# Minibinder variants against Endonuclease III

The target is Endonuclease III, a DNA repair enzyme, from Bacteria candidate phyla; the sequence shown may be one domain of it. The binding site spans helices and loops where several arginines lie among nonpolar patches.

Target sequence: MKPSTDSVVKTLAVLKKAYPQKPDMDLGTPDDTILGTLLSARTTDAQVLKIWPSFRKRFPTWPSLAEANVEDIASAINTVGLYRSKAKAISGLAKKILADFGGNVPRTMEELTTLPGVGRKTASCVLSYAFGVPSIAVDTHVFRIARRLGWSSSRTPEQVERDLLALVSKRLWGEVNRRFVHFGRDVCIGGTPRCWRCPVACWCTFTPKTARPASR

Starting minibinder, 71 residues: MTVDDLTDKQLEELADELYEELSIYIGFKKGEKFDYSGMNDYEFEFLANVLYDYFQDEGKEEVLEEFIKNQ

Computed backbone of the complex, before any changes:
């Protein structure tokens, strides 16, 4: 069953009201956003936020990262998952931004995905959060929730992305990631969703709706 | 060794072993699987992320470690 345009708009509006906070990796500048999003891969935003102030105090600029020994970068982020490979990626990222982009984070998907450690998800986050370019990144939360809501029946993230781009009006594309990350952590979680608390259950095709677990 | 260390074929094998658990976790209908035949590097990275998140959320890191050991 294909969701109506009206139900999609209403769902995102309700979720915006329930989860108005900006994404944890929307760190204000393109530089901070690309670094934060790169660091958040296969780890938690919370872990990145813990090391973030000391990391940026130690390496405040692209030249400071490009000139640093990779081991010094690694030591500054060593509680984050995959920190050695991330440190190498950050060093290469800084060098490439300086060499090829004049010290400025590029603004297109094609340019962004040439950067070490920057895949399609990181690039989409930078475009949306830092540059206001409408985009949808299909992460675990977006994939799960889109399928549960009935917004997509596709089995790959690229096909889910295409379904969402066709279904959701462009002005709302940025709302998908912004709202689904928090909603997916609070209500529409992995495993058994908390449908009894879901503010958009009336527009959701997921069945059977779950009930509050017995307290025993 | 982590999910990042697995080849695309190993990721498929792990996902297939866990497909019932993953179907609930990511909103697949009963009997649905990832469609590996068209997956590019981005889509295998996504699969690795799903498996990583699943093991973290379900507290089953030892299952992943045992799978890796048997490779």
């Amino acid at each position: 069953m294909k969701p109506s345009t009206d139900s999609v708009v209403k769902t995102l509006a309700v979720l915006k009201k329930a989860y108005p906070q900006k994404p944890d990796m929307d760190l204000g500048t393109p530089d901070d956003t690309i670094l934060g999003t790169l660091l958040s891969a296969r780890t938690t935003d919370a872990q990145v936020l813990k090391i973030w102030p000391s990391f940026r105090k130690r390496f405040p600029t692209w030249p400071s990262l490009a000139e640093a020994n990779v081991e010094d970068i690694a030591s500054a982020i060593n509680t984050v998952g995959l920190y050695r490979s991330k440190a190498k990626a950050i060093s290469g990222l800084a060098k490439k931004i300086l060499a090829d982009f004049g010290g400025n984070v590029p603004r297109t998907m094609e340019e962004l995905t040439t950067l070490p450690g920057v895949g399609r998800k990181t690039a989409s986050c930078v475009l949306s959060y830092a540059f206001g370019v409408p985009s949808i990144a299909v992460d675990t939360h977006v994939f799960r929730i889109a399928r549960r809501l009935g917004w997509s029946s596709s089995r790959t993230p690229e096909q889910v992305e295409r379904d969402l781009l066709a279904l959701v009006s462009k002005r709302l594309w940025g709302e998908v990631n912004r709202r689904f990350v928090h909603f997916g952590r609070d209500v529409c979680i992995g495993g058994t969703p908390r449908c009894w608390r879901c503010p958009v259950a009336c527009w959701c095709t997921f069945t059977p709706k779950t009930a509050r677990p017995a307290s025993r | 060794m982590t999910v990042d260390d697995l080849t695309d074929k190993q990721l498929e094998e792990l996902a297939d072993e866990l497909y019932e658990e993953l179907s609930i976790y990511i909103g697949f209908k009963k009997g649905e699987k990832f469609d590996y035949s068209g997956m590019n590097d981005y889509e295998f990275e996504f699969l690795a992320n799903v498996l990583y998140d699943y093991f973290q959320d379900e507290g089953k890191e030892e299952v992943l470690e045992e799978f890796i050991k048997n490779q």

Every structure here is computed, and every statement about binding is inferred from those models rather than measured. Each candidate mutates the current lead, initially the starting design, and is compared with it. Mutations always refer to the binder.

1. V50, in the binder's second helix, rests against target T140. What does V50→Q do? The candidate is predicted to bind more weakly, so valine stays. No reliable bound arrangement emerges, but a longer, polar side chain probably fits poorly where a compact, nonpolar one meets the threonine.

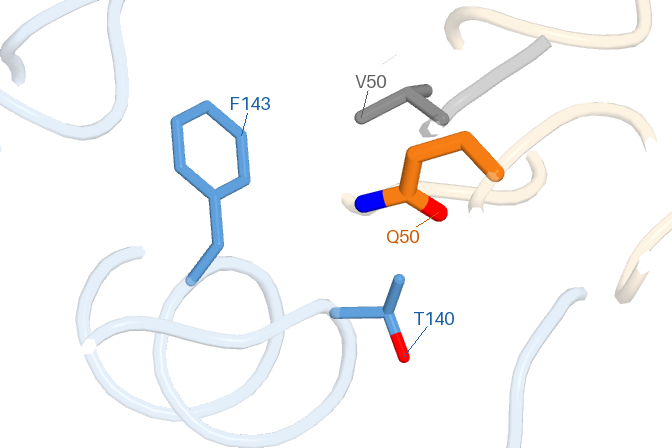
V50→Q near target T140 and F143, with the old side chain gray, the new one orange and target residues blue. Dashes in these pictures mark polar contacts in a single prediction; the text counts only contacts that most of the models share.

2. E43, in the same helix, touches target P157 and hydrogen-bonds to the backbone of target E158, close to that residue's negative charge. How does E43→P fare? Predicted binding weakens, and the mutation is dropped. The binder cannot be placed with confidence. Proline removes the like charge, but it lacks a backbone NH and restricts the chain, which may distort this part of the helix.

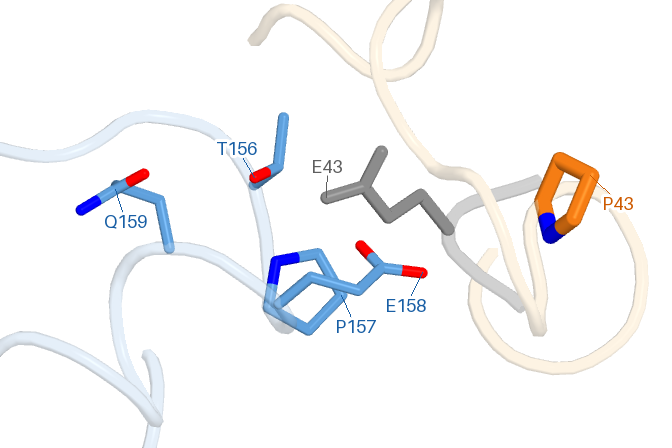
E43→P beside target T156, P157, E158 and Q159.

3. Y42, also in the second helix, lies against target R120 and P157. What follows from Y42→D? This candidate is predicted to bind more tightly and becomes the current lead. D42 contacts target G119 and R120 and hydrogen-bonds to the R120 backbone, while binder I24 loses contact with target G191. A short, acidic side chain plausibly suits this positively charged spot better than a bulky ring.

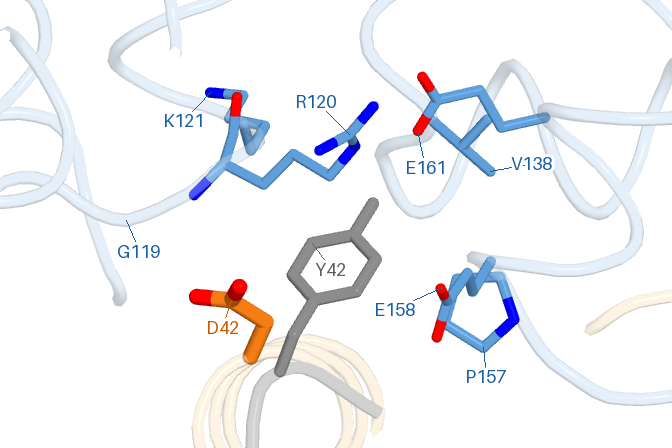
Y42→D with target G119, R120, K121 and P157 among the surrounding residues.

4. In the current lead, E43 still touches target P157 and sits near the like charge of target E158. What happens with E43→F? The models point to tighter binding, and F43 is carried forward. It lies against P157, and the backbone of binder I24 regains a hydrogen bond to target R148. Phenylalanine likely relieves the repulsion and covers a nonpolar surface without the backbone constraints of proline.

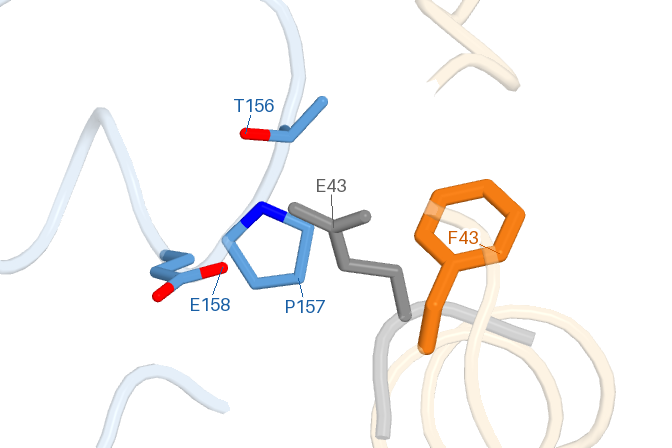
E43→F next to target T156, P157 and E158.

5. F46, in the second helix, sits against target D139, T140, F143 and P157. Does the added hydroxyl of F46→Y matter? It does: binding is predicted to be weaker, and F46 remains. Tyrosine touches the same residues, but binder F34 loses contact with target F143. The hydroxyl may be awkward to bury here and may disturb neighboring packing.

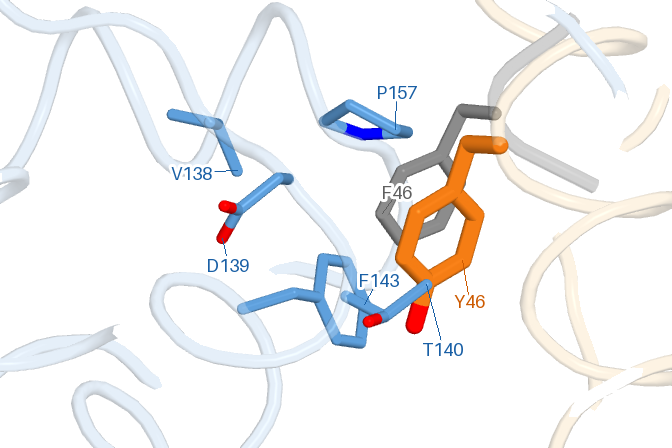
F46→Y among target V138, D139, T140, F143 and P157.

6. F28, in the loop after the first helix, leans on target F143, R147 and R155. What is the effect of F28→E? The candidate is predicted to bind far more weakly and is set aside. It yields no trustworthy model of the complex. Although glutamate complements arginine in charge, this patch seems to need a broad ring, which can lie against both aromatic and arginine side chains.

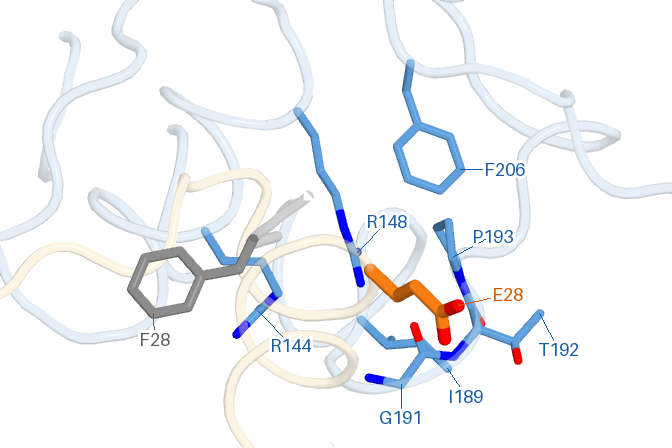
F28→E laid onto the earlier design's pose, with target residues including R144, R148, I189 and G191.

7. Binder F28 meets that same patch, while E45 in the second helix touches target A41 and R42. How does F28→N + E45→T compare? Computed binding is much weaker, and neither mutation is kept. The binder's placement is uncertain. Loss of the ring would fit the previous result, but threonine is also less favorable in helices, and the two effects cannot be separated.

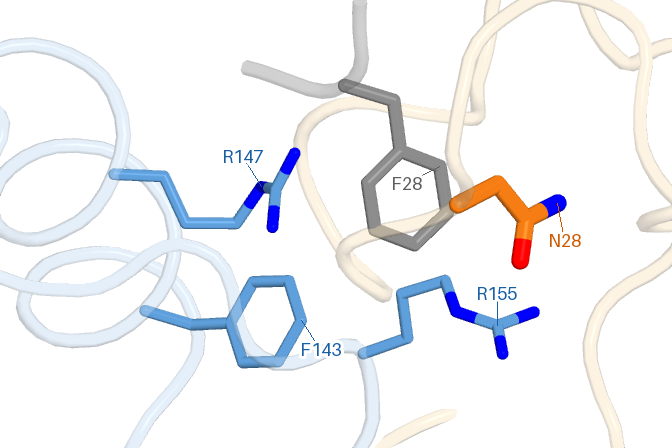
F28→N overlaid on the earlier design's pose, near target F143, R147 and R155.

8. I26 ends the first helix against target F143, whereas V63 in the third helix has no consistent target contact. What comes of I26→V + V63→I? The pair is predicted to bind more tightly, and both mutations join the current lead. V26 still touches F143, and I63 makes no lasting contact. The contacts do not explain the gain or show which mutation supplies it.

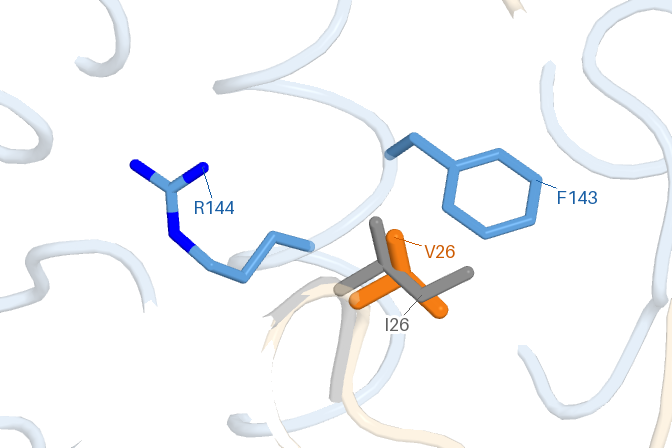
I26→V beside target F143 and R144.

9. G27, in the loop just past the first helix, hydrogen-bonds through its backbone to target R147. Where does G27→P lead? It leads to far weaker predicted binding, so glycine is retained. No dependable pose is found. Glycine can adopt backbone angles closed to proline, and the loop may need them to present its backbone to the arginine.

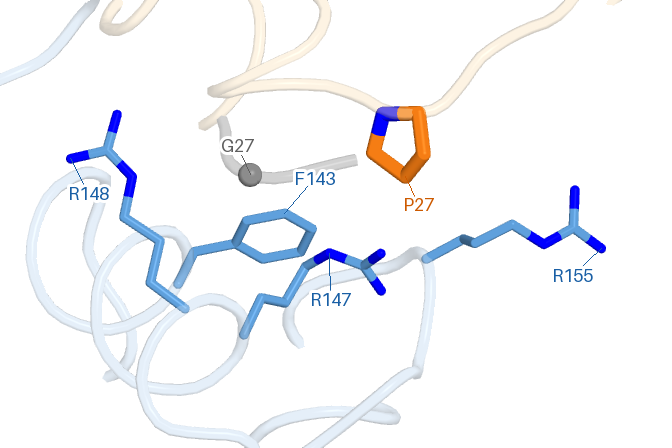
G27→P placed on the earlier design's pose, with target F143, R147, R148 and R155.

10. D41, early in the second helix, has no regular partner on the target. What should be expected of D41→I? The candidate is predicted to bind much more weakly, and D41 stays. I41 finds no partner either; binder M39 loses target T156, while binder D35 gains target R155. These shifts hardly explain so large an effect. Aspartate often stabilizes the start of a helix, so the cause may lie in the binder's own fold.

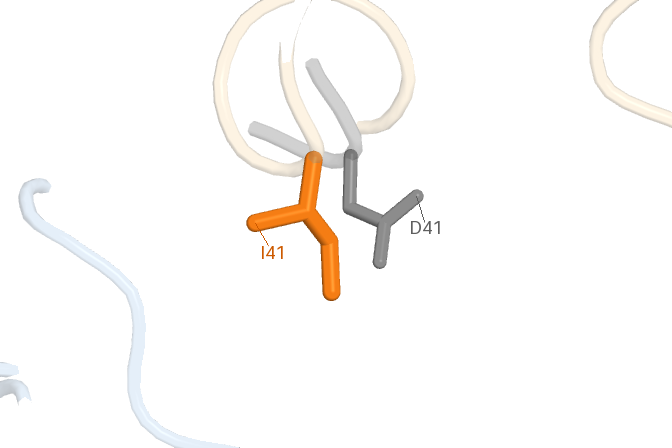
D41→I, with no target residue close enough to be drawn.

11. D4, in the binder's opening loop, only grazes target R42, G81 and L82 in the current lead. What does D4→P change? Predicted binding becomes far tighter, making this the current lead. P4 has no persistent contact itself, but binder V3 now meets target T43 and G81, and the backbone of binder M1 hydrogen-bonds to target Q47. Binder F46 loses target T140. Proline probably stiffens the loop in a shape that brings its neighbors onto the target.

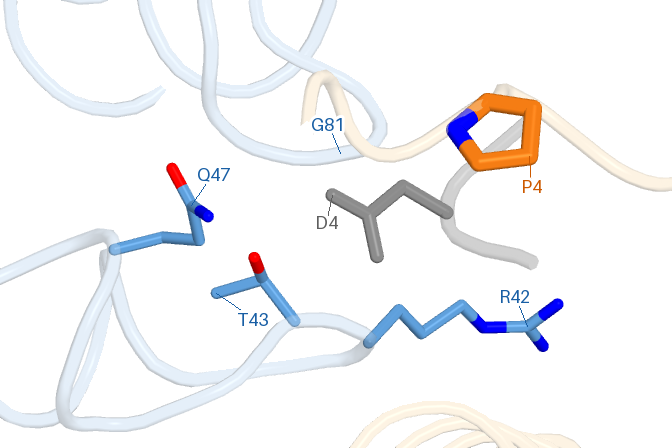
D4→P near target R42, T43, Q47 and G81.

12. The backbone of binder G27 bonds to target R147, and binder E45 rests on target A41 and R42. How does G27→Q + E45→Q turn out? It is predicted to bind far more weakly and is discarded, with no convincing bound structure. Losing glycine's flexibility, losing a negative charge near R42, or both could be responsible.

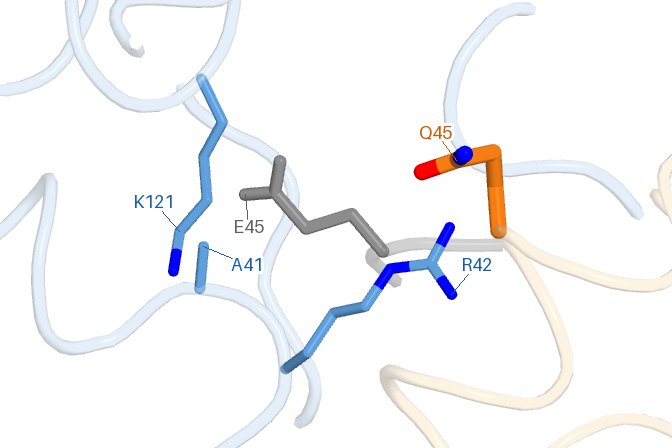
E45→Q superimposed on the earlier design's pose, beside target A41, R42 and K121.

13. N49, in the second helix, hydrogen-bonds to the backbone of target S40, R42 and T43. What results from N49→W? Much weaker binding is predicted, so asparagine stays. Tryptophan touches target S40, A41 and K121 without those bonds, and binder M1 and V3 lose their contacts with target Q47, T43 and G81. New interactions, including a salt bridge from binder D5 to target R42, apparently cannot replace the small amide's polar fit.

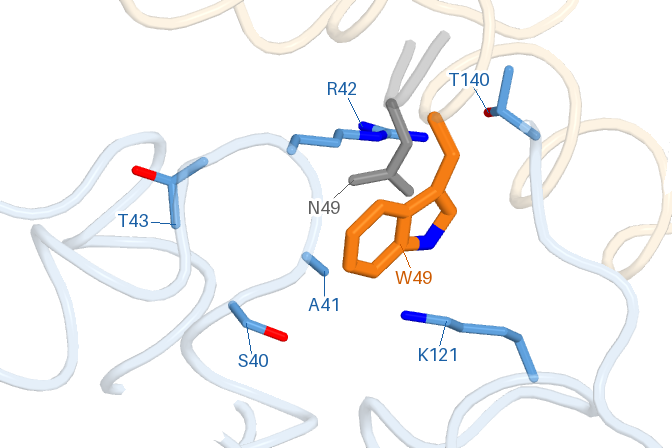
N49→W among target S40, A41, R42, T43, K121 and T140.

14. D8, in the first helix, forms a salt bridge with target R42, while binder D42 now only brushes target G119 and R120. What does D8→Y + D42→Y bring? Modelled binding is far weaker, and both aspartates remain. Y8 has no stable contact, and the binder shifts, with its V3 and D5 losing interactions. Y42 touches target R120, P157 and E158 and hydrogen-bonds to target E161 and the V138 backbone. The lost salt bridge may matter, and tyrosine at binder position 42 was less favored earlier, but neither mutation is isolated here.

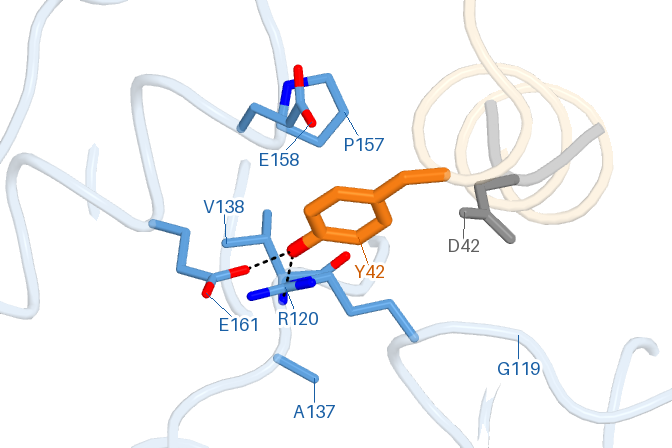
D42→Y with target residues including R120, V138, P157, E158 and E161.

15. F44, in the second helix, makes only glancing contact with target R42. How does F44→K perform? The candidate is predicted to bind more weakly, leaving the current lead unchanged. K44 has no sustained contact. Binder D35 and D42 gain contacts with target R155 and R120, respectively, but binder M1 and V3 lose theirs with target Q47, T43 and G81. A positive charge near R42, or poorer packing within the binder, may unsettle the opening loop.

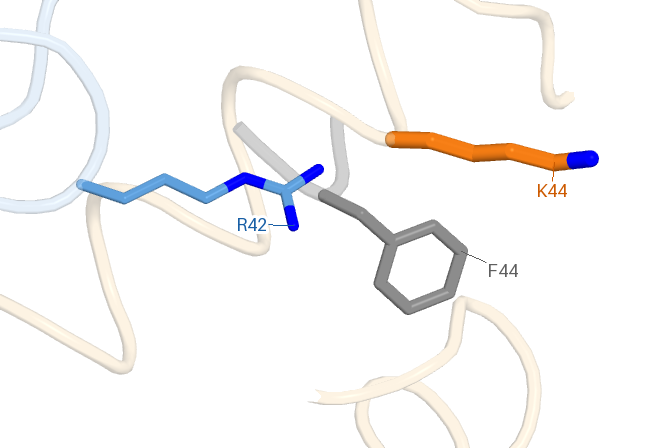
F44→K beside target R42.

16. D5, in the opening loop, touches target L82 and hydrogen-bonds to its backbone. What is the result of D5→I? Binding is expected to weaken, and D5 is kept. Isoleucine still touches L82, but its side chain cannot form the hydrogen bond, which suggests that the polar link is worth more here than added nonpolar surface.

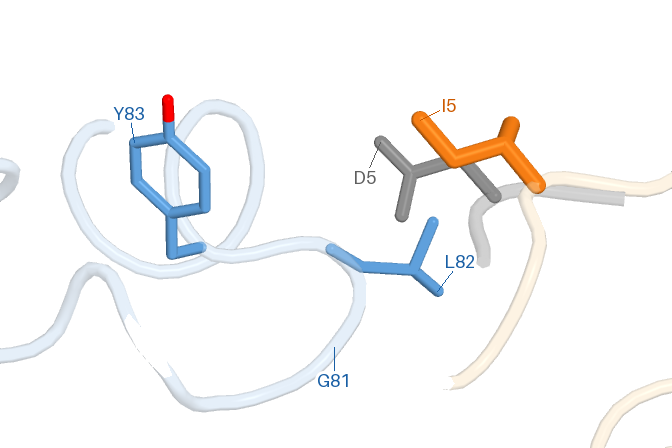
D5→I next to target G81, L82 and Y83.

The best design overall is candidate 11, which carries D4→P + I26→V + Y42→D + E43→F + V63→I and is predicted to bind far more tightly than the start.

Final sequence: MTVPDLTDKQLEELADELYEELSIYVGFKKGEKFDYSGMNDDFFEFLANVLYDYFQDEGKEEILEEFIKNQ

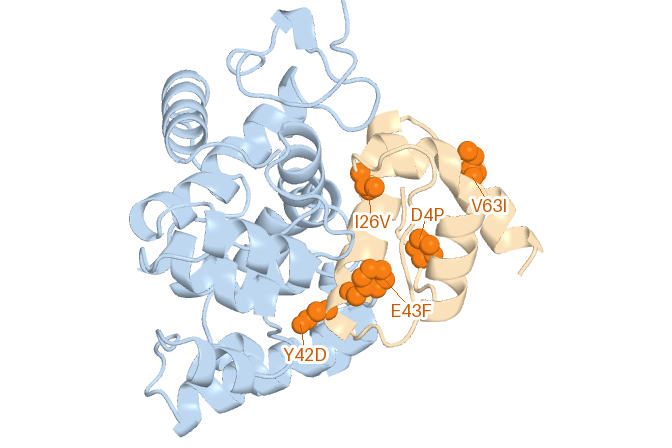
The whole final complex, with the target pale blue, the binder pale orange and side chains that differ from the start as orange spheres.

Along the binder's second helix, the predictions favor phenylalanine at 43 against target P157, phenylalanine at 46 against target F143 and P157, and compact valine at 50 against target T140. They also favor short polar side chains where the target offers its backbone: binder N49 at target S40, R42 and T43, and binder D42 near target R120.

In the binder's loops, they favor G27 and the ring of F28 beside target R147, along with P4, which appears to position its neighbors, and D5 at target L82. Binder D8 and E45 are plausible acidic partners for target R42, though neither is mutated alone, and binder V26 and I63 are supported only as a pair.

The models argue against bulk at binder position 49, added polarity at 28, 46 or 50, and proline at 27 or 43. They also disfavor isoleucine at 5 or 41 and lysine at 44, even though the last two positions have little direct contact with the target.